# Side-chain swaps in a nanobody against a DUF2384 domain-containing protein

The target was a DUF2384 domain-containing protein from Gammaproteobacteria.

Target sequence: MVMPRRLIMTSSTARVFRPSRRHKKGKGRGGFDPAGIFARLGLVASNREELVAEIRHGLPVNVIDKLTKELAISQQVLLQIIALPTATLTRRRAQKRLTPQESDRVYRVATAYRAALQLFEGDSEAARHWLTEPAKALGGNTPLQHLDTEAGADEVQDLIGRLEHGVIT

Starting nanobody, numbered sequentially along the chain: QVQLQESGGGLVQPGGSLRLSCAASGSLFRYARVGWYRQAPGKQREPVAISTPRGTTYYAEPVKGRFTISRDNAQNKVYLQMNSLKPEDTAVYYCWLLNMLDPSESWGQGTQVTVSS

In silico complex, binder last:
């Protein structure tokens, strides 16, 4: 066993705390969207099935503007992550909707932001900082940069999961 | 690597109180989970109390209602107020920090708490 101890990868004896059942939060949409993230992005969905239908229909293009505001990042940064060229965005603004594929990439970013916000118990400044700070666990990339691929997004979600389980179980 | 320095341990009678302090180096304390572990002779190191960056607190069952963790993000300090101390609280108490940004743990050198007549 090496020193210092690694972050718990589920050794069942390393940390034994229960999370408080009562945690401070702004009540969202009855548990589906507890921090109101999707509602603030303008998604009209009360459950997972409606969300999938909204993505398949194509998200409203203004979700781009709302997500950049939530993340406190530039439009250019978001467009790089979701692989959406500026000229294409101009066409989507005239059409008023993203394609299903573009919408799925936006949803990936929104989901990662929600997970980071939950990790920091609703502290948006800390969640944004975490998403934009280079991490050795991600090869020196930021968590936000890693969201440009499905595999990178899975890695970010795994990292969040390890941080949550290392405290909670 | 964050450096942690404990203070406030000592000898106290049953029913007494002690306050442990831990000072942390660096600018990452605000984003860290911090707390206290303890290790009694012949036993495994065990968690005692943890404070999240937002200030949510968790306590091990044997210390609930007797111990209070608090943190001062401006001074990079975490405290453990220990009241109604019992002989079974006798242990070396370690300050602990989890850097959430680039996940890594840091440990203090430990401070002895002895509860004895």
């Amino acid at each position: 066993m090496v020193m210092p101890r690694r972050l718990i990868m589920t050794s069942s004896t390393a940390r034994v705390f229960r999370p408080s059942r009562r945690h401070k939060k702004g009540k969202g949409r009855g548990g589906f969207d507890p921090a109101g993230i999707f509602a603030r992005l303008g998604l009209v969905a009360s459950n997972r099935e409606e969300l999938v239908a909204e993505i398949r229909h194509g998200l409203p293009v203004n979700v781009i503007d709302k997500l950049t505001k939530e993340l406190a990042i530039s439009q250019q940064v978001l467009l790089q992550i979701i692989a959406l060229p500026t000229a294409t965005l101009t066409r989507r603004r005239a059409q008023k909707r993203l394609t299903p594929q573009e919408s799925d990439r936006v949803y990936r970013v929104a989901t990662a932001y929600r997970a980071a916000l939950q990790l920091f118990e609703g502290d948006s400044e800390a969640a944004r900082h975490w998403l934009t700070e280079p991490a050795k666990a991600l090869g020196g990339n930021t968590p936000l940069q890693h969201l440009d691929t499905e595999a990178g997004a899975d890695e970010v979600q795994d990292l969040i999961g390890r941080l949550e389980h290392g405290v909670i179980t | 690597q964050v450096q942690l320095q404990e203070s406030g341990g000592g000898l106290v009678q049953p029913g007494g109180s002690l306050r442990l302090s831990c000072a942390a180096s660096g600018s990452l304390f605000r984003y860290a989970r911090v707390g206290w572990y303890r290790q009694a002779p012949g036993k495994q190191r065990e968690p005692v109390a943890i404070s999240t960056p937002r200030g949510t607190t968790y306590y091990a069952e044997p210390v609930k209602g007797r111990f209070t963790i608090s943190r001062d993000n401006a001074q990079n300090k975490v405290y453990l107020q220990m009241n109604s101390l019992k002989p079974e609280d006798t242990a070396v108490y370690y300050c602990w920090l989890l850097n959430m940004l680039d996940p890594s743990e840091s440990w203090g050198q430990g401070t002895q708490v002895t509860v004895s007549s």

All structures and outcomes described here were computed predictions, and none was measured.

## p.Tyr31Thr and p.Tyr59Ile

In the starting nanobody, CDR1 Tyr31 hydrogen-bonded to target Glu125 and lay against Ala126 and His129, while CDR2 Tyr59 grazed target Phe17. The double swap was predicted to be strongly affinity-reducing. No reliable complex emerged. Threonine may have been too short to replace the ring at 31, although neither swap was tested alone.

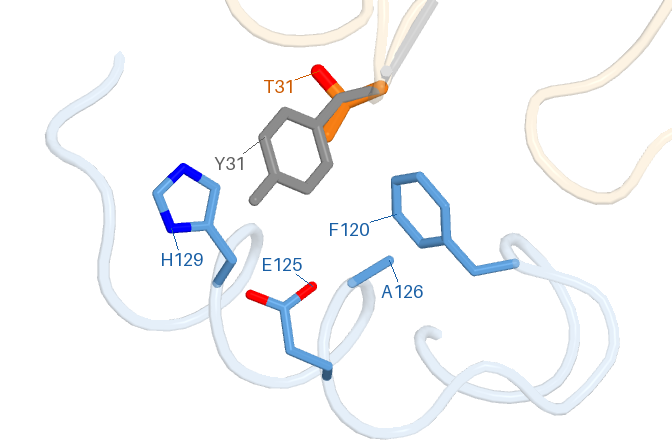
The p.Tyr31Thr swap on the earlier pose, with the old side chain gray, the new one orange, and target Glu125, Ala126 and His129 blue. In every panel, a dashed line is a polar contact in that particular model; the text goes by what most predictions agree on, which may be fewer bonds.

## p.Arg54Trp and p.Thr56Ile

CDR2 Arg54 contacted target Glu121, Asp123 and the Gly122 backbone, and binder Thr56 hydrogen-bonded to Glu121. When the pair was evaluated for binding, the computed call was highly unfavorable. The variant could not be placed with confidence, plausibly because hydrophobic side chains suited this acidic loop poorly.

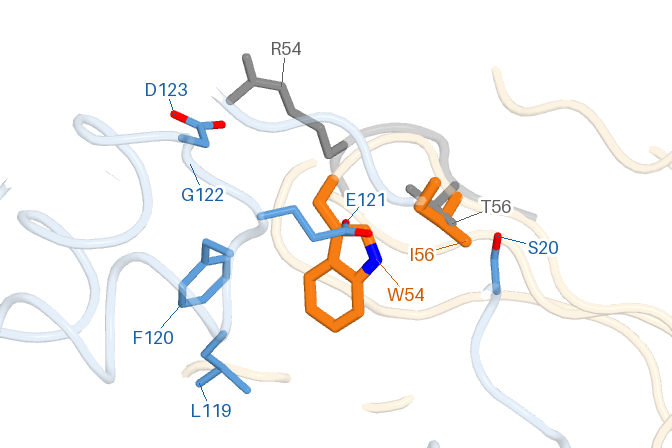
The p.Arg54Trp and p.Thr56Ile swaps on the earlier pose, beside target Glu121, Gly122 and Asp123.

## p.Trp96Gln and p.Glu105Trp

In CDR3, Trp96 had no lasting target contact and Glu105 brushed target Arg15. The prediction listed the effect on binding as very unfavorable. Binder Gln96 grazed target Met1 and binder Trp105 met Gly166 and Ile168, but the nanobody moved and its Arg54 lost Gly122 and Asp123. Trp96 may have supported the binder's own loop.

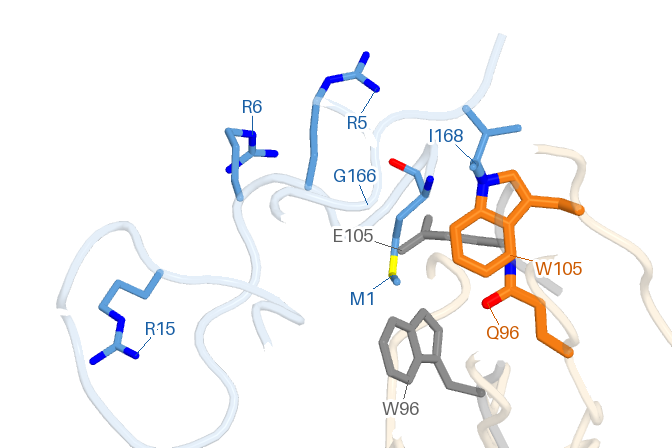
The p.Trp96Gln and p.Glu105Trp swaps with target Met1, Arg15, Gly166 and Ile168.

## p.Leu101Lys

CDR3 Leu101 rested against target His129 and Trp130. In the modelled complex, lysine was an affinity-enhancing change, and this variant became the current lead. Lys101 lay against target Glu133 in a shifted pose, while binder Tyr58 left target Pro19. Charge complementarity may have helped, although no salt bridge appeared.

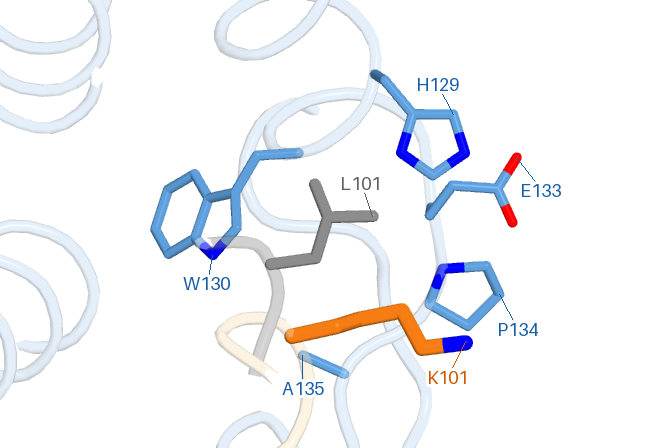
The p.Leu101Lys swap with target His129, Trp130 and Glu133.

## p.Tyr58Arg and p.Ser104Glu

In the current lead, CDR2 Tyr58 skimmed target Glu121 and CDR3 Ser104 had no stable partner. The computed call on binding was roughly neutral, and the pair was not kept. Arg58 found no lasting contact, Glu104 brushed target Lys136, and binder Lys101 gained target Ala135 as the pose moved. Little of importance seemed gained or lost.

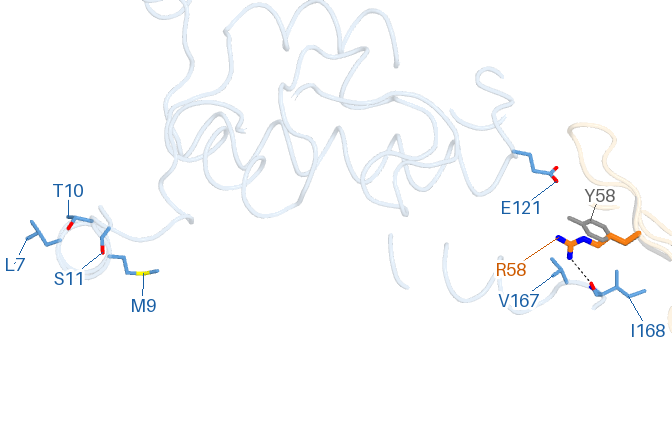
The p.Tyr58Arg swap with target Leu7, Met9 and Glu121.

## p.Tyr31Asn and p.Ser104Ala

Binder Tyr31 lay on target Ala126 and His129, while binder Ser104 remained unengaged. The predicted effect on binding was severely unfavorable. No dependable pose was found. Loss of the ring against the target helix was the likelier cause, though it was not isolated.

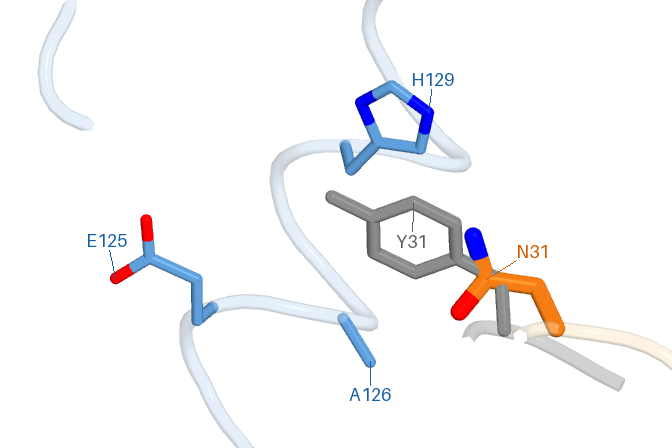
The p.Tyr31Asn swap with target Glu125, Ala126 and His129.

## p.Tyr58Asn and p.Tyr59Asp

Of these CDR2 tyrosines, Tyr58 only grazed target Glu121 and Tyr59 held no steady contact. The variant was predicted to be affinity-enhancing and became the current lead, retaining Lys101. Asn58 met target Phe17 and hydrogen-bonded to the Arg18 backbone, Asp59 brushed Phe17, and binder Lys101 reached target Trp130. Smaller polar residues perhaps allowed a better seating, but the credit belonged to the pair.

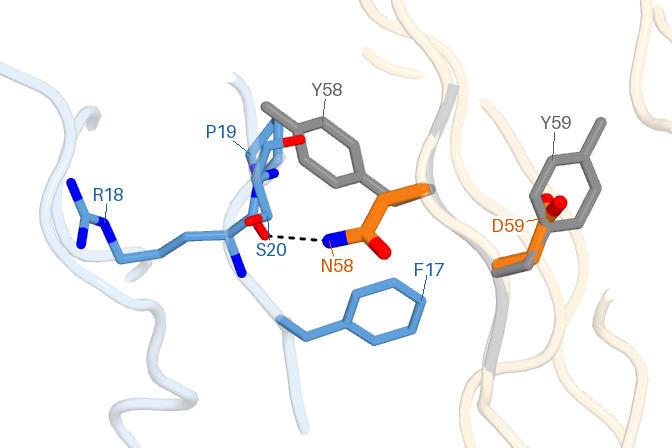
The p.Tyr58Asn and p.Tyr59Asp swaps near target Phe17 and Arg18, with the old binder laid onto the new pose.

## p.Pro53Trp and p.Arg54Asn

CDR2 Pro53 sat against target Phe120, and binder Arg54 hydrogen-bonded to the target backbone at Glu121 and Gly122. Evaluation of binding returned a strongly unfavorable prediction. Trp53 kept Phe120, but Asn54 merely grazed target Asp123. Binder Arg30 lost its salt bridge to Asp123 and binder Tyr31 lost target Glu125, suggesting that the disturbance spread into CDR1.

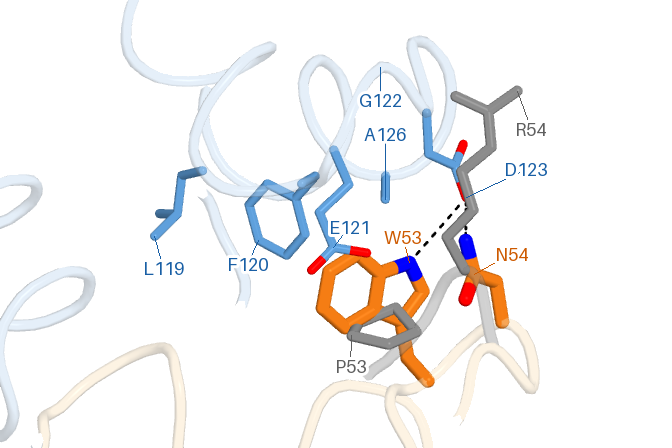
The p.Pro53Trp and p.Arg54Asn swaps with target Phe120, Glu121 and Asp123.

## p.Pro53Tyr and p.Asn58Lys

Binder Pro53 touched target Phe120, and binder Asn58 engaged target Phe17 and Arg18. The modelled effect on binding was very unfavorable. Tyr53 spread across target Phe120, Glu121, Asp123 and Ala126, yet Lys58 disengaged, and binder Thr56 and Asp102 lost hydrogen bonds to target Glu121 and Lys136, respectively. The added bulk may have displaced the nanobody.

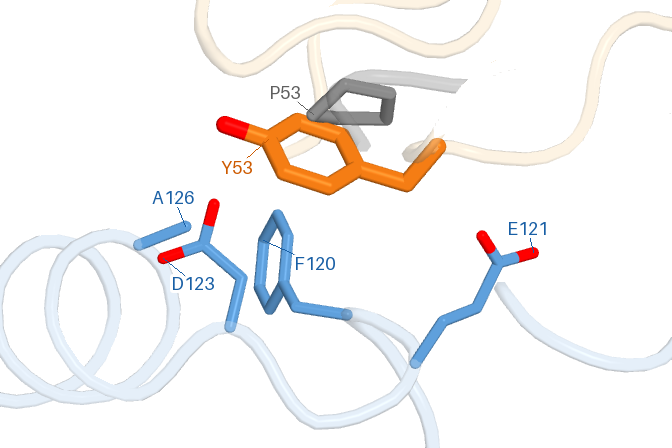
The p.Pro53Tyr swap with target Phe120, Glu121, Asp123 and Ala126.

## p.Asn58Tyr and p.Met100Ile

Binder Asn58 contacted target Phe17 and Arg18. CDR3 Met100 nestled among target Leu119, Phe120 and Leu163, its backbone hydrogen-bonding to Trp130. Together the swaps were predicted to be sharply affinity-reducing. No trustworthy pose remained, and this variant alone could not show which swap was responsible.

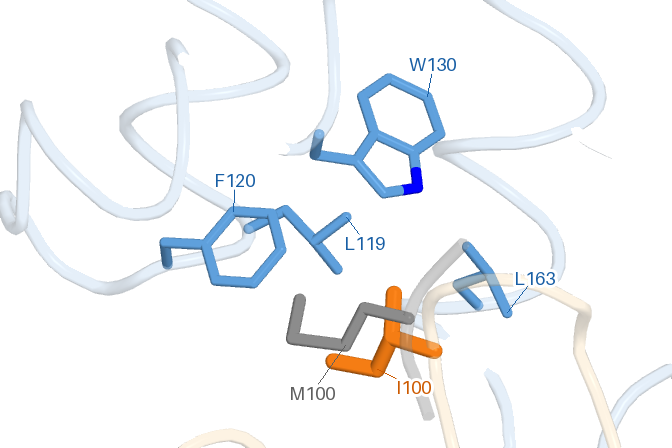
The p.Met100Ile swap of this pair with target Leu119, Phe120, Trp130 and Leu163.

## p.Met100Ile

Binder Met100, in the same hydrophobic patch, was next replaced alone. The computed call on binding was highly unfavorable. Again the binder could not be reliably placed, so this swap sufficed for the loss. Isoleucine, though hydrophobic, branches near the backbone and probably could not reproduce methionine's flexible reach.

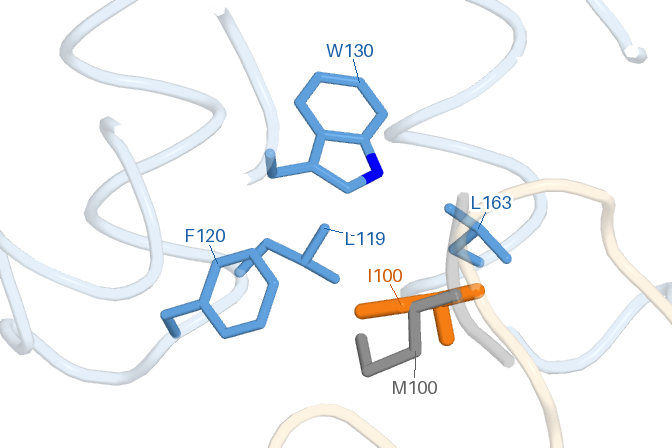
The lone p.Met100Ile swap with target Leu119, Phe120, Trp130 and Leu163.

## p.Tyr31Phe and p.Arg33Gly

In CDR1, Tyr31 hydrogen-bonded to target Glu125, and Arg33 to the backbone of target Leu163. The prediction gave the effect on binding as strongly unfavorable. Phe31 still lay on target Ala126 and His129, and Gly33 grazed target Phe17, but those hydrogen bonds vanished. Binder Ile50 gained target Val16, while binder Asp102 lost its backbone bond to Ala137. The missing polar contacts probably outweighed the new packing.

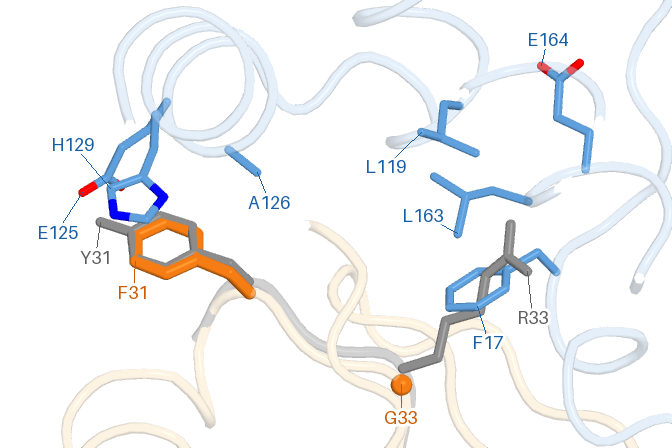
The p.Tyr31Phe and p.Arg33Gly swaps with target Glu125, His129 and Leu163.

## p.Tyr31Val and p.Asp59Thr

Binder Tyr31 engaged target Glu125, Ala126 and His129, and binder Asp59 skimmed target Phe17. In the modelled complex, the change was strongly affinity-reducing. Val31 touched target Phe120, Ala126 and His129 but not Glu125, Thr59 disengaged, and binder Asp102 lost its bonds to the target backbone. Hydrophobic contact alone seemed insufficient at 31.

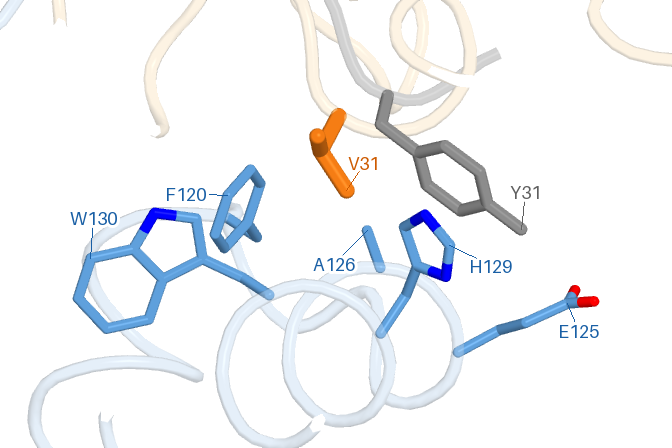
The p.Tyr31Val swap with target Phe120, Glu125, Ala126 and His129.

## p.Arg30Ala and p.Asn58Asp

CDR1 Arg30 formed salt bridges with target Asp123 and Glu125, while binder Asn58 held target Phe17 and Arg18. The predicted call on binding was unfavorable, though less severely so. Ala30 had no lasting partner, and Asp58 moved onto target Arg6, Leu7 and Ile8. That packing apparently did not repay the lost charge pairing.

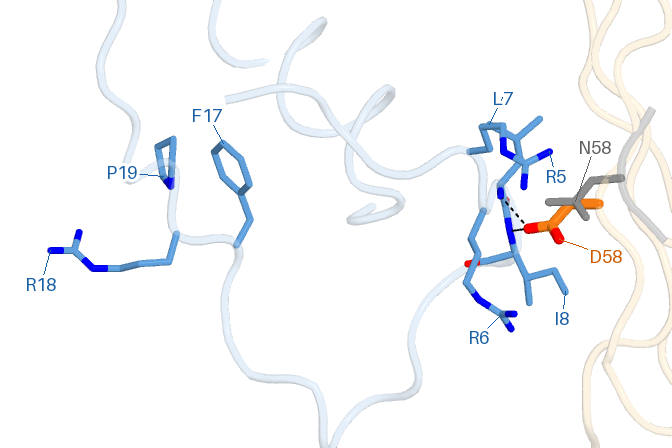
The p.Asn58Asp swap with target Arg6, Leu7, Ile8, Phe17 and Arg18.

## p.Arg54Lys and p.Lys101Asn

Binder Arg54 bonded to the backbone of target Glu121 and Gly122, and binder Lys101 leaned on target Trp130 and Glu133. The computed effect on binding was favorable, and both swaps entered the current lead. Lys54 kept the Glu121 bond but not the Gyl122-free loop's full set of contacts, losing Gly122, while Asn101 hydrogen-bonded to the backbone of Trp130 and Glu133. These new bonds plausibly helped, although the swaps were not separated.

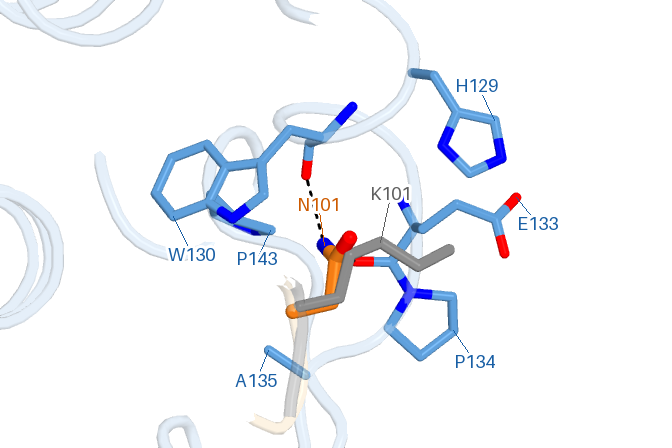
The p.Lys101Asn swap with target Trp130 and Glu133.

## p.Arg30Tyr and p.Leu98Lys

Binder Arg30 paired with target Asp123 and Glu125, and CDR3 Leu98 rested on target Ile168. The variant was predicted to be greatly affinity-reducing. It yielded no credible pose, perhaps because it both removed salt bridges and put a charge at a hydrophobic contact.

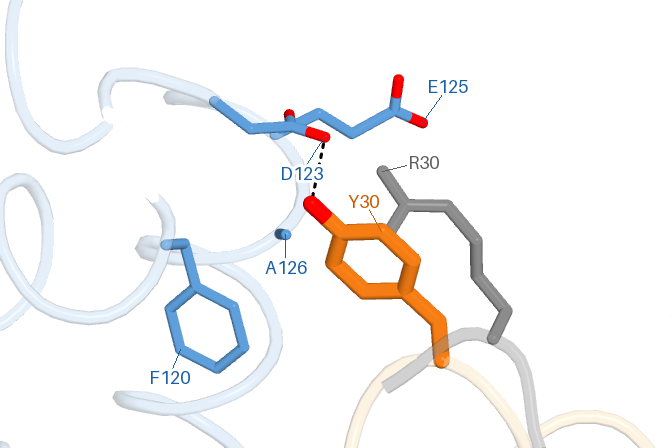
The p.Arg30Tyr swap with target Asp123 and Glu125.

## p.Asn58Tyr

In the current lead, binder Asn58 only brushed target Arg18. Restoring tyrosine drew an approximately neutral call on predicted binding, and the swap was not kept. In a shifted pose, Tyr58 lay against target Phe17 and Pro19, and binder Ile50 also reached Phe17. The contacts did not explain why this extra packing brought no gain.

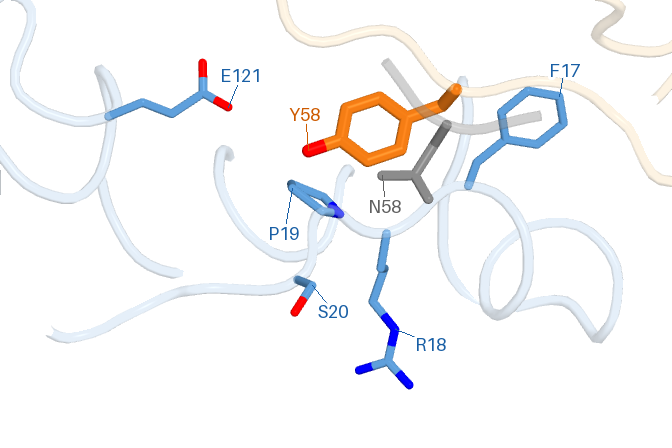
The p.Asn58Tyr swap with target Phe17, Arg18 and Pro19.

## The resulting design

The best design carried p.Arg54Lys, p.Tyr58Asn, p.Tyr59Asp and p.Leu101Asn, the last reached by way of lysine. It was predicted to bind far better than the starting nanobody, with a confidently modelled interface.

Final sequence: QVQLQESGGGLVQPGGSLRLSCAASGSLFRYARVGWYRQAPGKQREPVAISTPKGTTNDAEPVKGRFTISRDNAQNKVYLQMNSLKPEDTAVYYCWLLNMNDPSESWGQGTQVTVSS

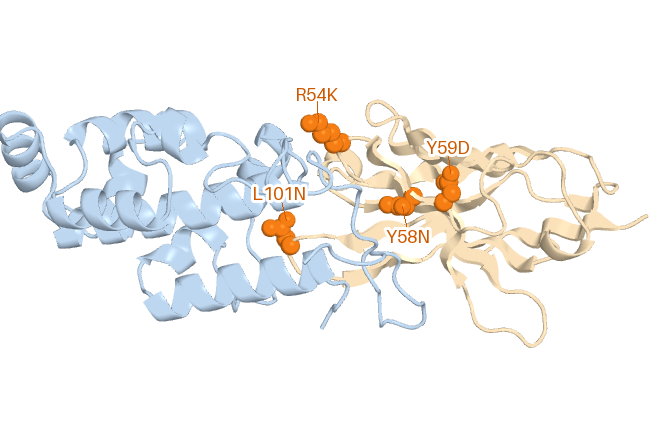
The final complex, with the target pale blue, the binder pale orange, and side chains that differ from the start as orange spheres.

The predictions favored a binder that met the target's acidic stretch, Glu121 to Glu125, with positive charges and hydrogen-bond donors: arginine at 30, tyrosine at 31, threonine at 52 and 56, and lysine or arginine at 54. For the hydrophobic surface around target Phe120, Leu163 and Ile168, they favored binder Met100, accompanied by Pro53, Leu98 and Pro103. Binder Arg33, Asn101 and Asp102 added hydrogen bonds to the target backbone, while position 58 accepted asparagine or tyrosine.

The clearest change to avoid was isoleucine at 100. Paired swaps also argued, less directly, against replacing binder Tyr31, removing the charge at 30, and placing bulky aromatics at 53 or 54. Extra packing was not favored when it came at the cost of the existing polar contacts.